# A helical minibinder against a Pseudoalteromonas DUF7668 protein

The target, a DUF7668 domain-containing protein from Pseudoalteromonas: MKEKVSVVKDEYHQQKIPSIWRKTFEQIIESFVNQDYNLNEAIDSVGSISDSLASYIKENIEEFDETLVSLPQETWDTSVCQWMESYWEVLIDLYTLESGLCDLVLSIRVYERSESYYFEVQSLHIP

The starting design, a minibinder of 65 residues: RERRREMLERIEYYLSEAAELFRRLLSSDDYDAAEAVREIRRNFFIALHLAKRLIREEEEEARRQ

The predicted pose of the binder on its target:
């Protein structure tokens, strides 16, 4: 069993994705794989996605013209987060059937709430 | 090589954006300092991620050759 990655508040250094957040990111991408860009099937502790952001995400995926796949374990080797004094900025590397690791990235902000976490999707695009 | 050049140009973009935000913060512009610092950090964060990804790809390519 691999070592757990803890949550770190360090404004100066990128960190690996904490182990406790990984299931949430997998669920978000699974919704997008199933073309639920609004997150109409609610995910615990994840904010809804506005119609305008959902349309933007859909367009970016469709213009990339490859088949987005469920997050593989390899994404945790390269995906990163960093503390921004009141939230973490997160970049999750994405995979397609055709390319494996591709240029698309899921951008998320994570907020701490009374020893729990709240996740807000910011974008899915080529940074 | 074309993709690598494009990623380097995006890295330059994010670093340049951070530098401009830093200049505005220091030049007595009437600017929300906390928000400016967060934006600077975000631009460095993105640039560093892209740079690390290029380094990883270069290492993988070298092993195949």
């Amino acid at each position: 069993m691999k070592e757990k990655v803890s949550v770190v508040k360090d404004e100066y250094h990128q960190q690996k994705i904490p182990s406790i957040w990984r299931k949430t990111f997998e669920q978000i991408i699974e919704s997008f794989v199933n073309q639920d860009y609004n997150l109409n099937e609610a995910i615990d502790s994840v904010g809804s996605i506005s119609d305008s952001l959902a349309s933007y995400i859909k367009e970016n995926i469709e213009e990339f013209d490859e088949t987005l796949v469920s997050l593989p374990q390899e994404t945790w080797d390269t995906s990163v987060c960093q503390w921004m004094e009141s939230y973490w900025e997160v970049l999750i590397d994405l995979y397609t059937l055709e390319s494996g690791l591709c240029d698309l990235v899921l951008s998320i902000r994570v907020y701490e709430r009374s020893e729990s976490y709240y996740f807000e999707v910011q974008s899915l695009h080529i940074p | 090589r074309e993709r690598r050049r494009e990623m380097l140009e995006r890295i330059e973009y994010y670093l340049s954006e951070a530098a401009e935000l830093f200049r505005r913060l220091l030049s007595s512009d009437d600017y929300d300092a906390a928000e400016a610092v967060r934006e600077i950090r975000r631009n460095f964060f993105i640039a560093l991620h892209l740079a690390k990804r290029l380094i990883r790809e270069e290492e993988e390519e070298a092993r195949r050759q």

The site lay across the target's strands, where nonpolar V80, L91 and V105 sat among polar and charged residues such as Q82, E89, D93 and R109. Loops supplied E11, Q14, the stretch from M84 to Y87, D103 and the terminal P127. The binder initially met this surface with R3, R10 and Y14 from its first helix and a series of side chains between R38 and R56 from its second.

All structures and effects on binding described here were computed rather than measured, and may be mistaken. Each mutant was made from, and compared with, the working design, meaning the best design up to that point.

1. The binder bearing Y14E, R38K, F45L and L48R was predicted to engage the target far less tightly than the starting design. Binder F45 had lain against target Q14, V80, C81, Q82, M84, E89, V90 and L91, and the smaller leucine no longer reached C81, M84 or V90. The first helix also lost its hold on target P127 through positions 10 and 14. Poorer filling of the surface was a plausible cause, although no substitution could be blamed alone.

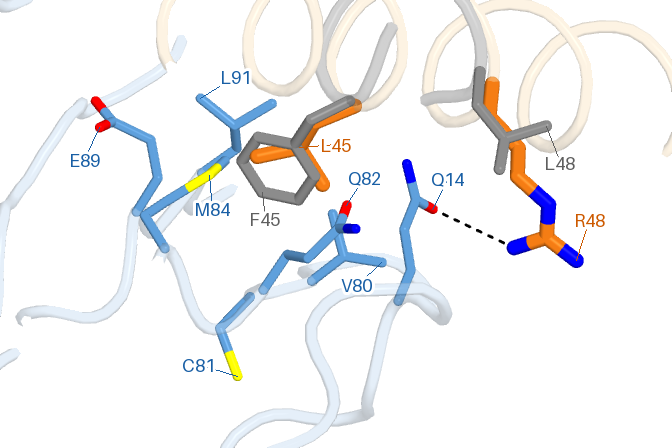
F45L and L48R with target Q14, V80, C81, Q82, M84, E89 and L91, showing old side chains in gray, new ones in orange and target residues in blue. Only one of the repeated predictions is pictured each time, with dashes for its possible hydrogen bonds; the text counts only contacts that most of the models share.

2. For R10F, Y14W, R38E and F45P together, predicted binding was far lower. The mutant could not be placed reliably on the target, so its contacts were unknown. Proline at binder position 45 removed the aromatic ring and probably distorted the second helix, since it lacks the amide hydrogen needed for helical hydrogen bonding. The other substitutions may have added to the loss.

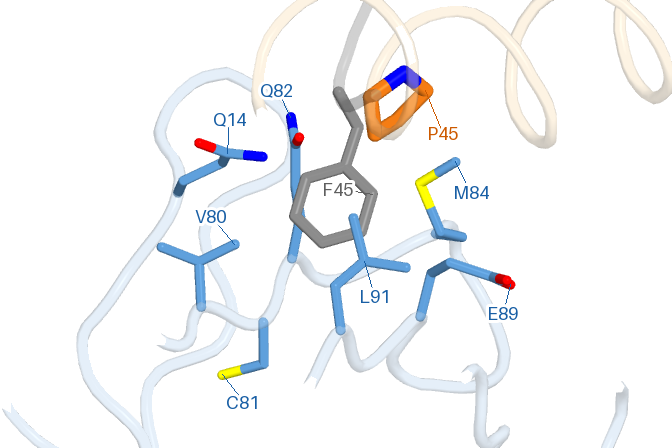
F45P with target Q14, V80, C81, Q82, M84, E89 and L91.

3. The prediction for I46Q was a weaker binder. The isoleucine, on the second helix, had only grazed target L91 and P127, whereas glutamine rested against L91, and binder R3, R10 and R42 gained packing elsewhere. These added contacts did not explain the decline, though pressing a polar amide against a leucine may have cost hydration with no hydrogen bond in return.

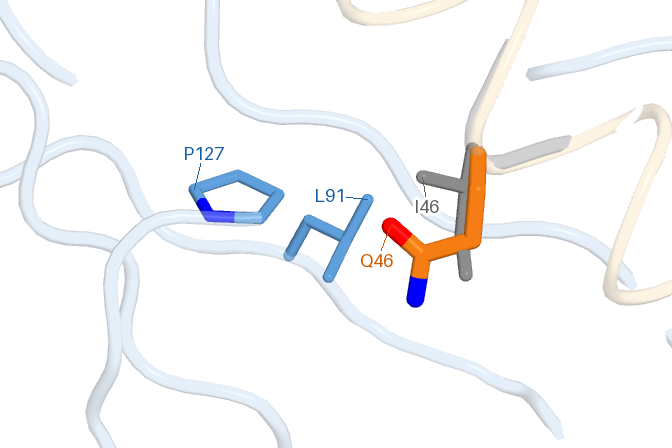
I46Q beside target L91 and P127.

4. With R53N, the binder was expected to hold the target about as tightly as the working design did. The arginine, late in the second helix, had formed salt bridges with target D93 and D103, touched L101 and hydrogen-bonded to the backbone of C102. The shorter asparagine made only a hydrogen bond to D93, which suggested that the larger network brought little net benefit.

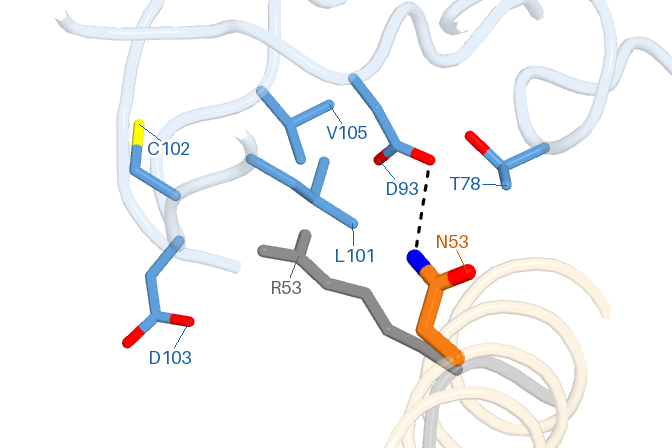
R53N with target T78, D93, L101, C102, D103 and V105.

5. For I46T, computed binding was steady. Threonine skimmed target L91 and P127 much as isoleucine had, while binder R42 gained contact with target M84 and a hydrogen bond to Y87. Polarity alone therefore seemed insufficient to explain the glutamine result; a short, branched side chain may simply have fitted this position more easily.

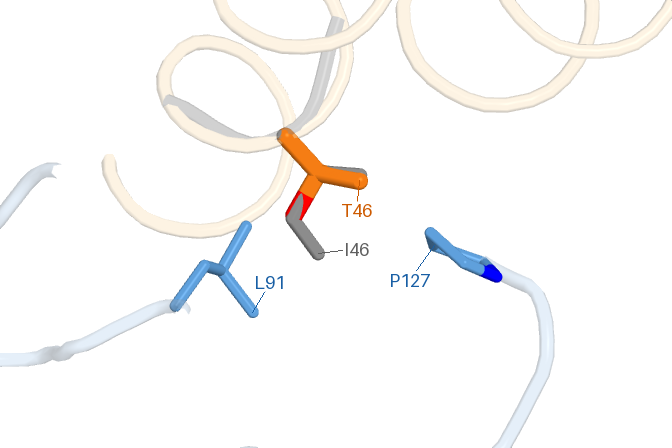
I46T beside target L91 and P127.

6. R38W was assessed as a probable loss of affinity. Early in the second helix, the arginine had leaned on target M84 and Y87. Tryptophan left M84, lay against target Y87 and R109, and hydrogen-bonded to Y87. The contacts offered no clear reason for the loss, although a rigid indole may have suited this loop less well than a flexible chain.

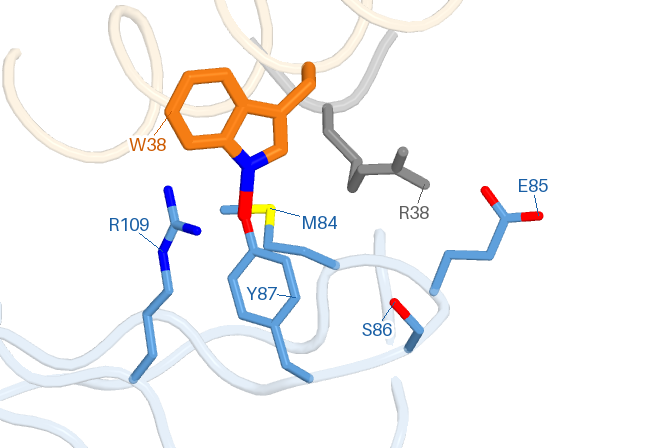
R38W with target M84, E85, S86, Y87 and R109.

7. The binder bearing L48Q was predicted to engage the target more tightly, and it became the working design. Both the old and new side chains, on the second helix, rested against target Q14, so no new contact accounted for the gain. An amide may have been a better neighbour than a hydrocarbon for that polar loop residue.

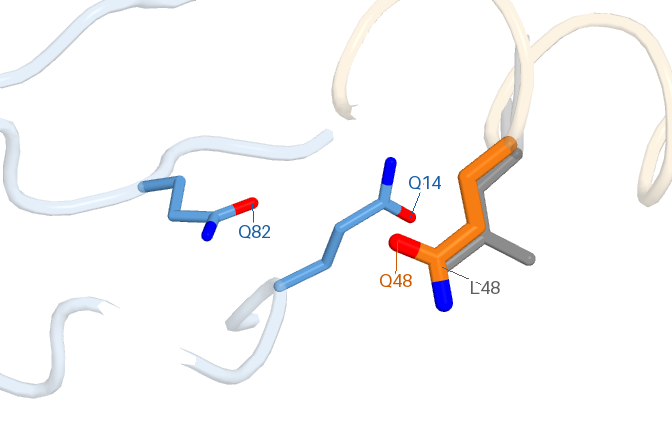
L48Q near target Q14 and Q82.

8. For R10E, Y14L, R41K and F45S, modelled binding was far lower, and no dependable bound arrangement emerged. Serine was too small and polar to replace the broad contact of binder F45 with the target's strands, and the binder residues that had held target P127 were changed as well. Suspicion again fell on position 45, but it had not been varied alone.

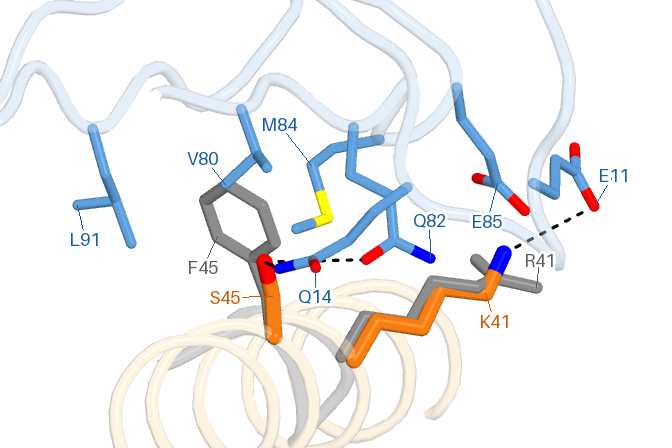
F45S and R41K with target E11, Q14, V80, Q82, M84, E85 and L91.

9. R4A, S28G, A34L and H49Y together gave a better predicted binder, and all were carried forward alongside L48Q. Of these positions, only 49, on the second helix, kept steady contact with the target. Histidine had touched target V80 and L91 and hydrogen-bonded to D93; tyrosine retained that bond while lying against L91, D93 and V105. Its longer reach, pairing a ring with a hydroxyl, was the likeliest source of the gain, though the other substitutions could have acted through the fold. Binder R41 also traded its salt bridge with target E85 for a hydrogen bond to the backbone of W83.

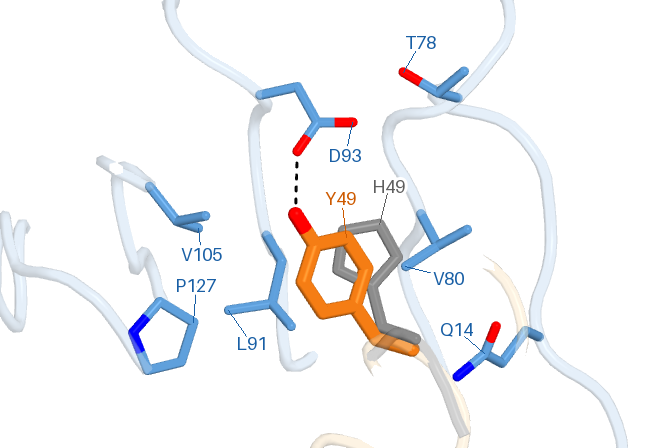
H49Y with target Q14, T78, V80, L91, D93, V105 and P127.

10. The R38Q mutant was computed to bind about as tightly as the working design. By this stage the arginine only brushed target M84, E85 and S86. Glutamine added a hydrogen bond to the backbone of M84, but such a bond may merely have replaced one to water. The substitution was not kept.

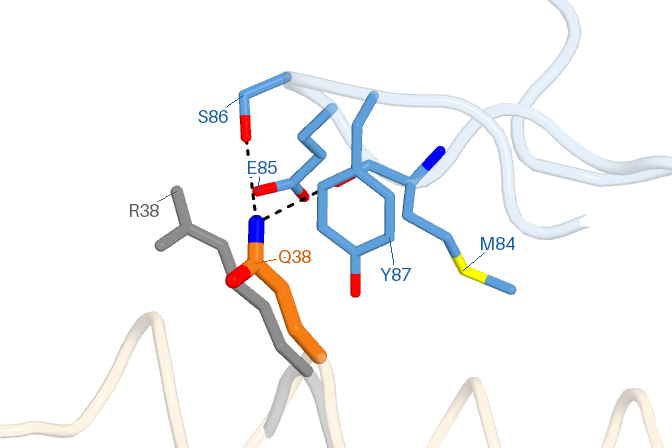
R38Q with target M84, E85, S86 and Y87.

11. For R41A, predicted binding was essentially unchanged. The arginine had reached from the second helix to hydrogen-bond with the backbones of target E11 and W83 and to lie against M84, whereas alanine kept only a glancing contact with M84. The cost of ordering a long, flexible side chain may have offset what those interactions offered.

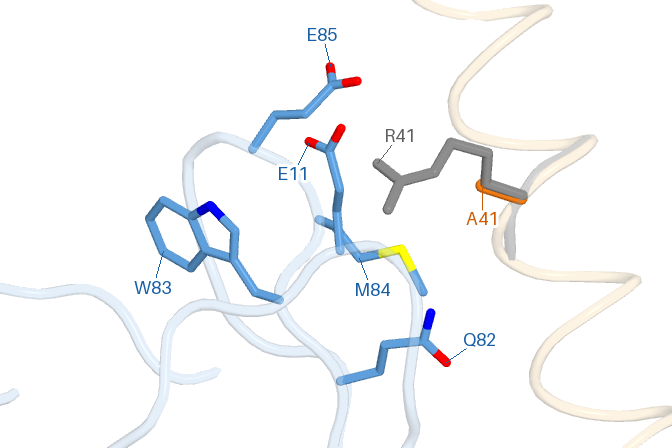
R41A with target E11, Q82, W83, M84 and E85.

12. A33P, R41G, K52A and E59A, all on the second helix, were predicted to amount to a neutral change. Glycine gave up the bonds from position 41 to the target's backbone, and A52 lost the lysine's hydrogen bond to target Q14. Positions 33 and 59 had no lasting contact before or after. Either the lost bonds mattered little, or new contacts compensated, namely binder R38 with the backbone of target M84 and binder F45 with target V90.

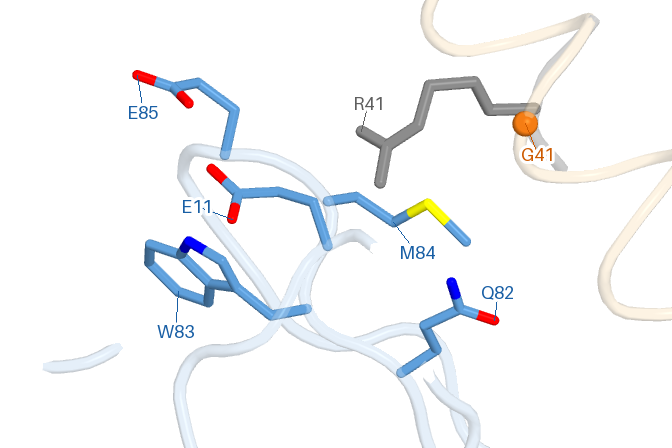
R41G with target E11, Q82, W83, M84 and E85.

13. The binder bearing R3S, R10F, R41K and I46T was expected to engage the target less tightly than the working design. Its first helix lost the salt bridge from R3 to target D103 and the hydrogen bond from R10 to the backbone of target P127. Binder E2 came against D103, making a backbone hydrogen bond but bringing like charges together, while binder K41 formed salt bridges with target E11 and E85. Since I46T and other changes at position 41 had been tolerated, the first-helix substitutions were the likelier cause.

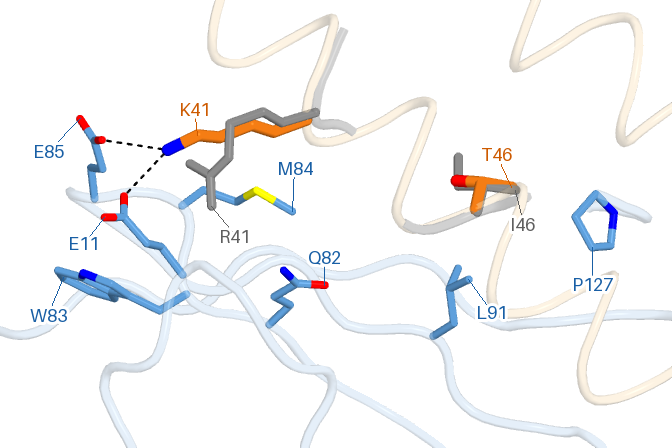
R41K and I46T with target E11, Q82, W83, M84, E85, L91 and P127.

14. For L50P, computed binding fell sharply, and the binder's position on the target became uncertain. The leucine had rested against target P127. Losing that nonpolar contact may have contributed, but the size of the effect suggested that proline had disrupted the second helix close to binder F45 and Y49.

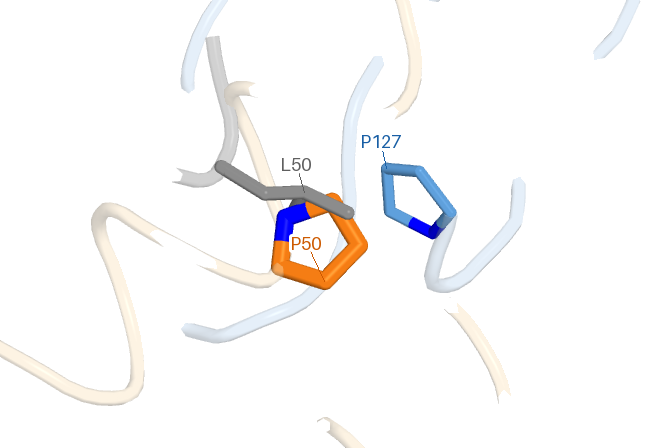
L50P beside target P127.

15. E2P was predicted to make a better binder, and it joined the working design. Neither glutamate nor proline held a steady contact with the target, and the only new feature, binder E6 approaching the similarly charged target D103, did not explain the improvement. Proline is readily accommodated at the start of a helix, so it may have steadied that end while removing a negative charge from the approach to an acidic surface.

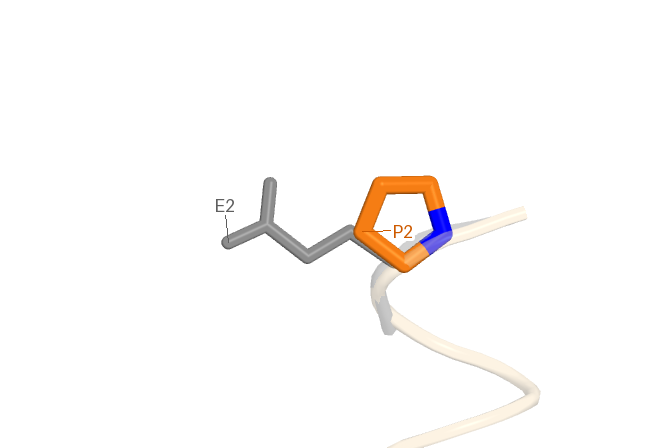
E2P, with no target residue near enough to be drawn.

16. With R38Q, now made in the design containing P2, the binder was modelled as holding the target about equally well. Arginine had made fleeting contact along the target loop from M84 to Y87, and glutamine just reached M84 and E85. As before, the positive charge at this position appeared dispensable.

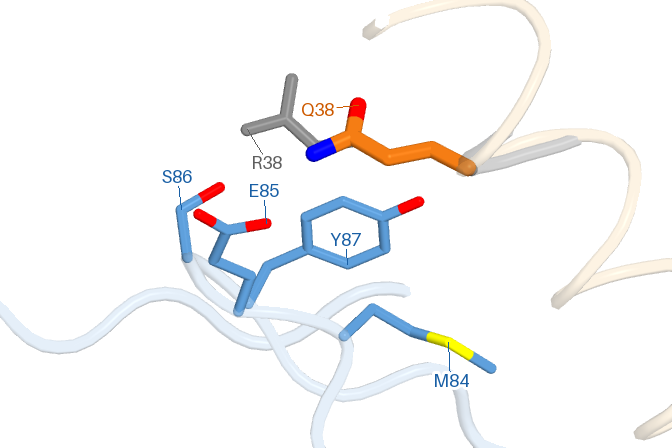
R38Q near target M84, E85, S86 and Y87.

17. For R53K, expected binding held level. Lysine preserved the salt bridge with target D103 but gave up contact with L101 and the hydrogen bond to the backbone of C102. Binder R10 meanwhile gained a hydrogen bond to the backbone of target I126 and contact with P127. Together with R53N, this implied that position 53 did not specifically need arginine.

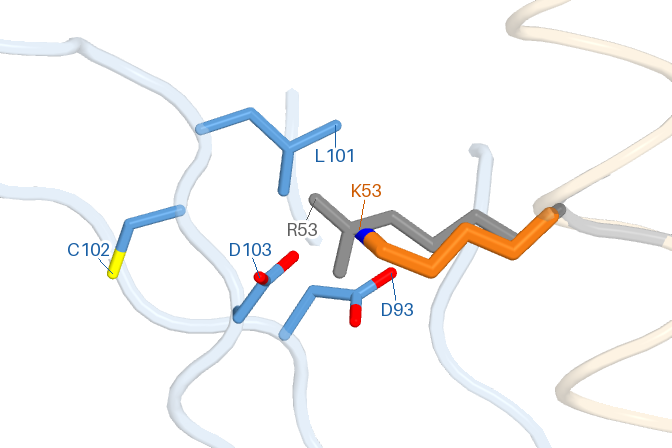
R53K with target D93, L101, C102 and D103.

18. The prediction for R38H, R42Q, Q48Y and R53A together was a poorer binder. Binder H38 and Q42 both hydrogen-bonded to target Y87, but the salt bridge from position 42 to target E89 disappeared, and A53 lost its hold on target L101, C102 and D103. Binder Y48 stayed against target Q14, while binder R41 lost its bonds to the target's backbone. Removing several arginines facing an acidic site may have been too costly, though replacing the favored Q48 could also have mattered.

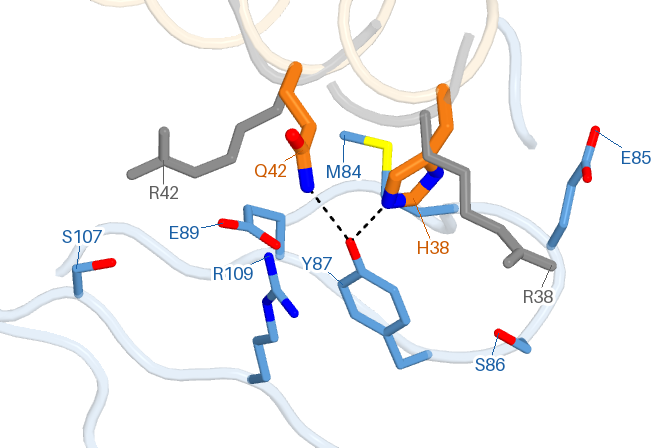
R42Q and R38H with target M84, E85, S86, Y87, E89, S107 and R109.

19. The binder bearing Y49E was predicted to engage the target far less tightly than the working design. Glutamate lost the tyrosine's contacts with target D93 and V105, lying instead against Q14, V80 and L91 and hydrogen-bonding to Q14. The backbone hydrogen bond between binder F45 and target Q14 vanished, although binder R53 gained a salt bridge with target D93. A carboxylate was probably both repelled by D93 and poorly solvated beside the nonpolar strand residues.

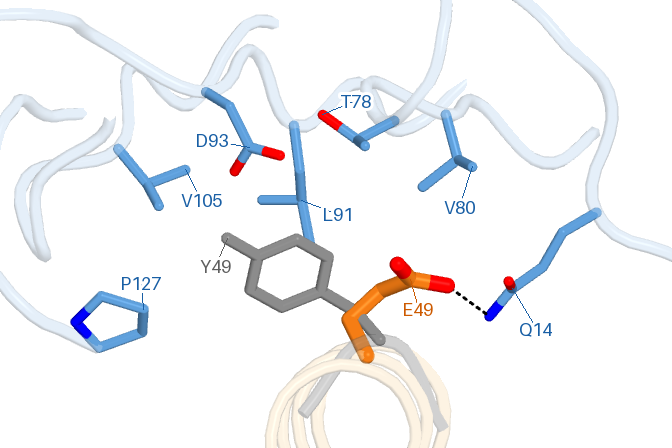
Y49E with target Q14, T78, V80, L91, D93, V105 and P127.

The best design overall was mutant 15, which carried E2P, R4A, S28G, A34L, L48Q and H49Y and was predicted to bind far better than the starting design.

Its sequence: RPRAREMLERIEYYLSEAAELFRRLLSGDDYDALEAVREIRRNFFIAQYLAKRLIREEEEEARRQ

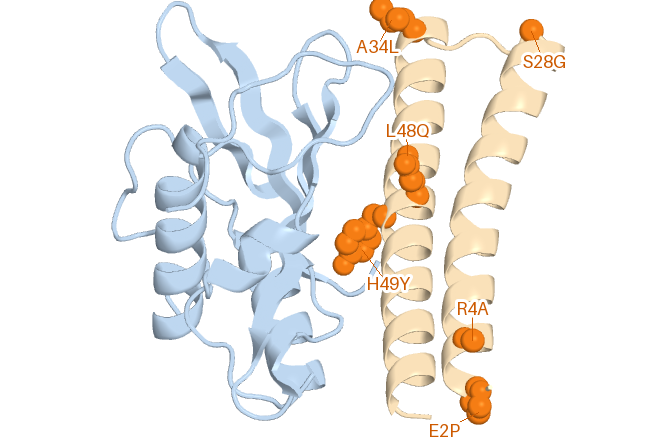
The whole final complex, with the target in pale blue, the binder in pale orange and the side chains that differ from the start as orange spheres.

The predictions favored an unbroken helix presenting aromatic side chains at binder positions 45 and 49 to the target's strands. F45 covered the surface around target V80, M84 and L91, and every mutant that replaced it fared far worse, although each also carried other substitutions. Tyrosine was the preferred residue at 49, with its ring suited to target L91 and V105 and its hydroxyl to D93. Nearby, glutamine was favored over leucine at 48, facing target Q14, and isoleucine or threonine over glutamine at 46.

Around this core, the favored designs met the target's acidic residues with positive charge, pairing binder R3, R10 and R53 with target D103 and binder R42 with target E89. In the final model binder E39 also paired with target R109, and binder R10, Y14 and L50 held target P127. The arginines at 38, 41 and 53 could each be exchanged for certain smaller residues with little predicted effect, so their contacts overstated their individual importance.

The predictions weighed against glutamate at 49, tryptophan at 38 and, less certainly, the removal of several arginines at once. The effect of proline depended on its place: it was favored at position 2 and tolerated at 33, near the starts of the helices, but strongly disfavored within the stretch of the second helix that carried the interface.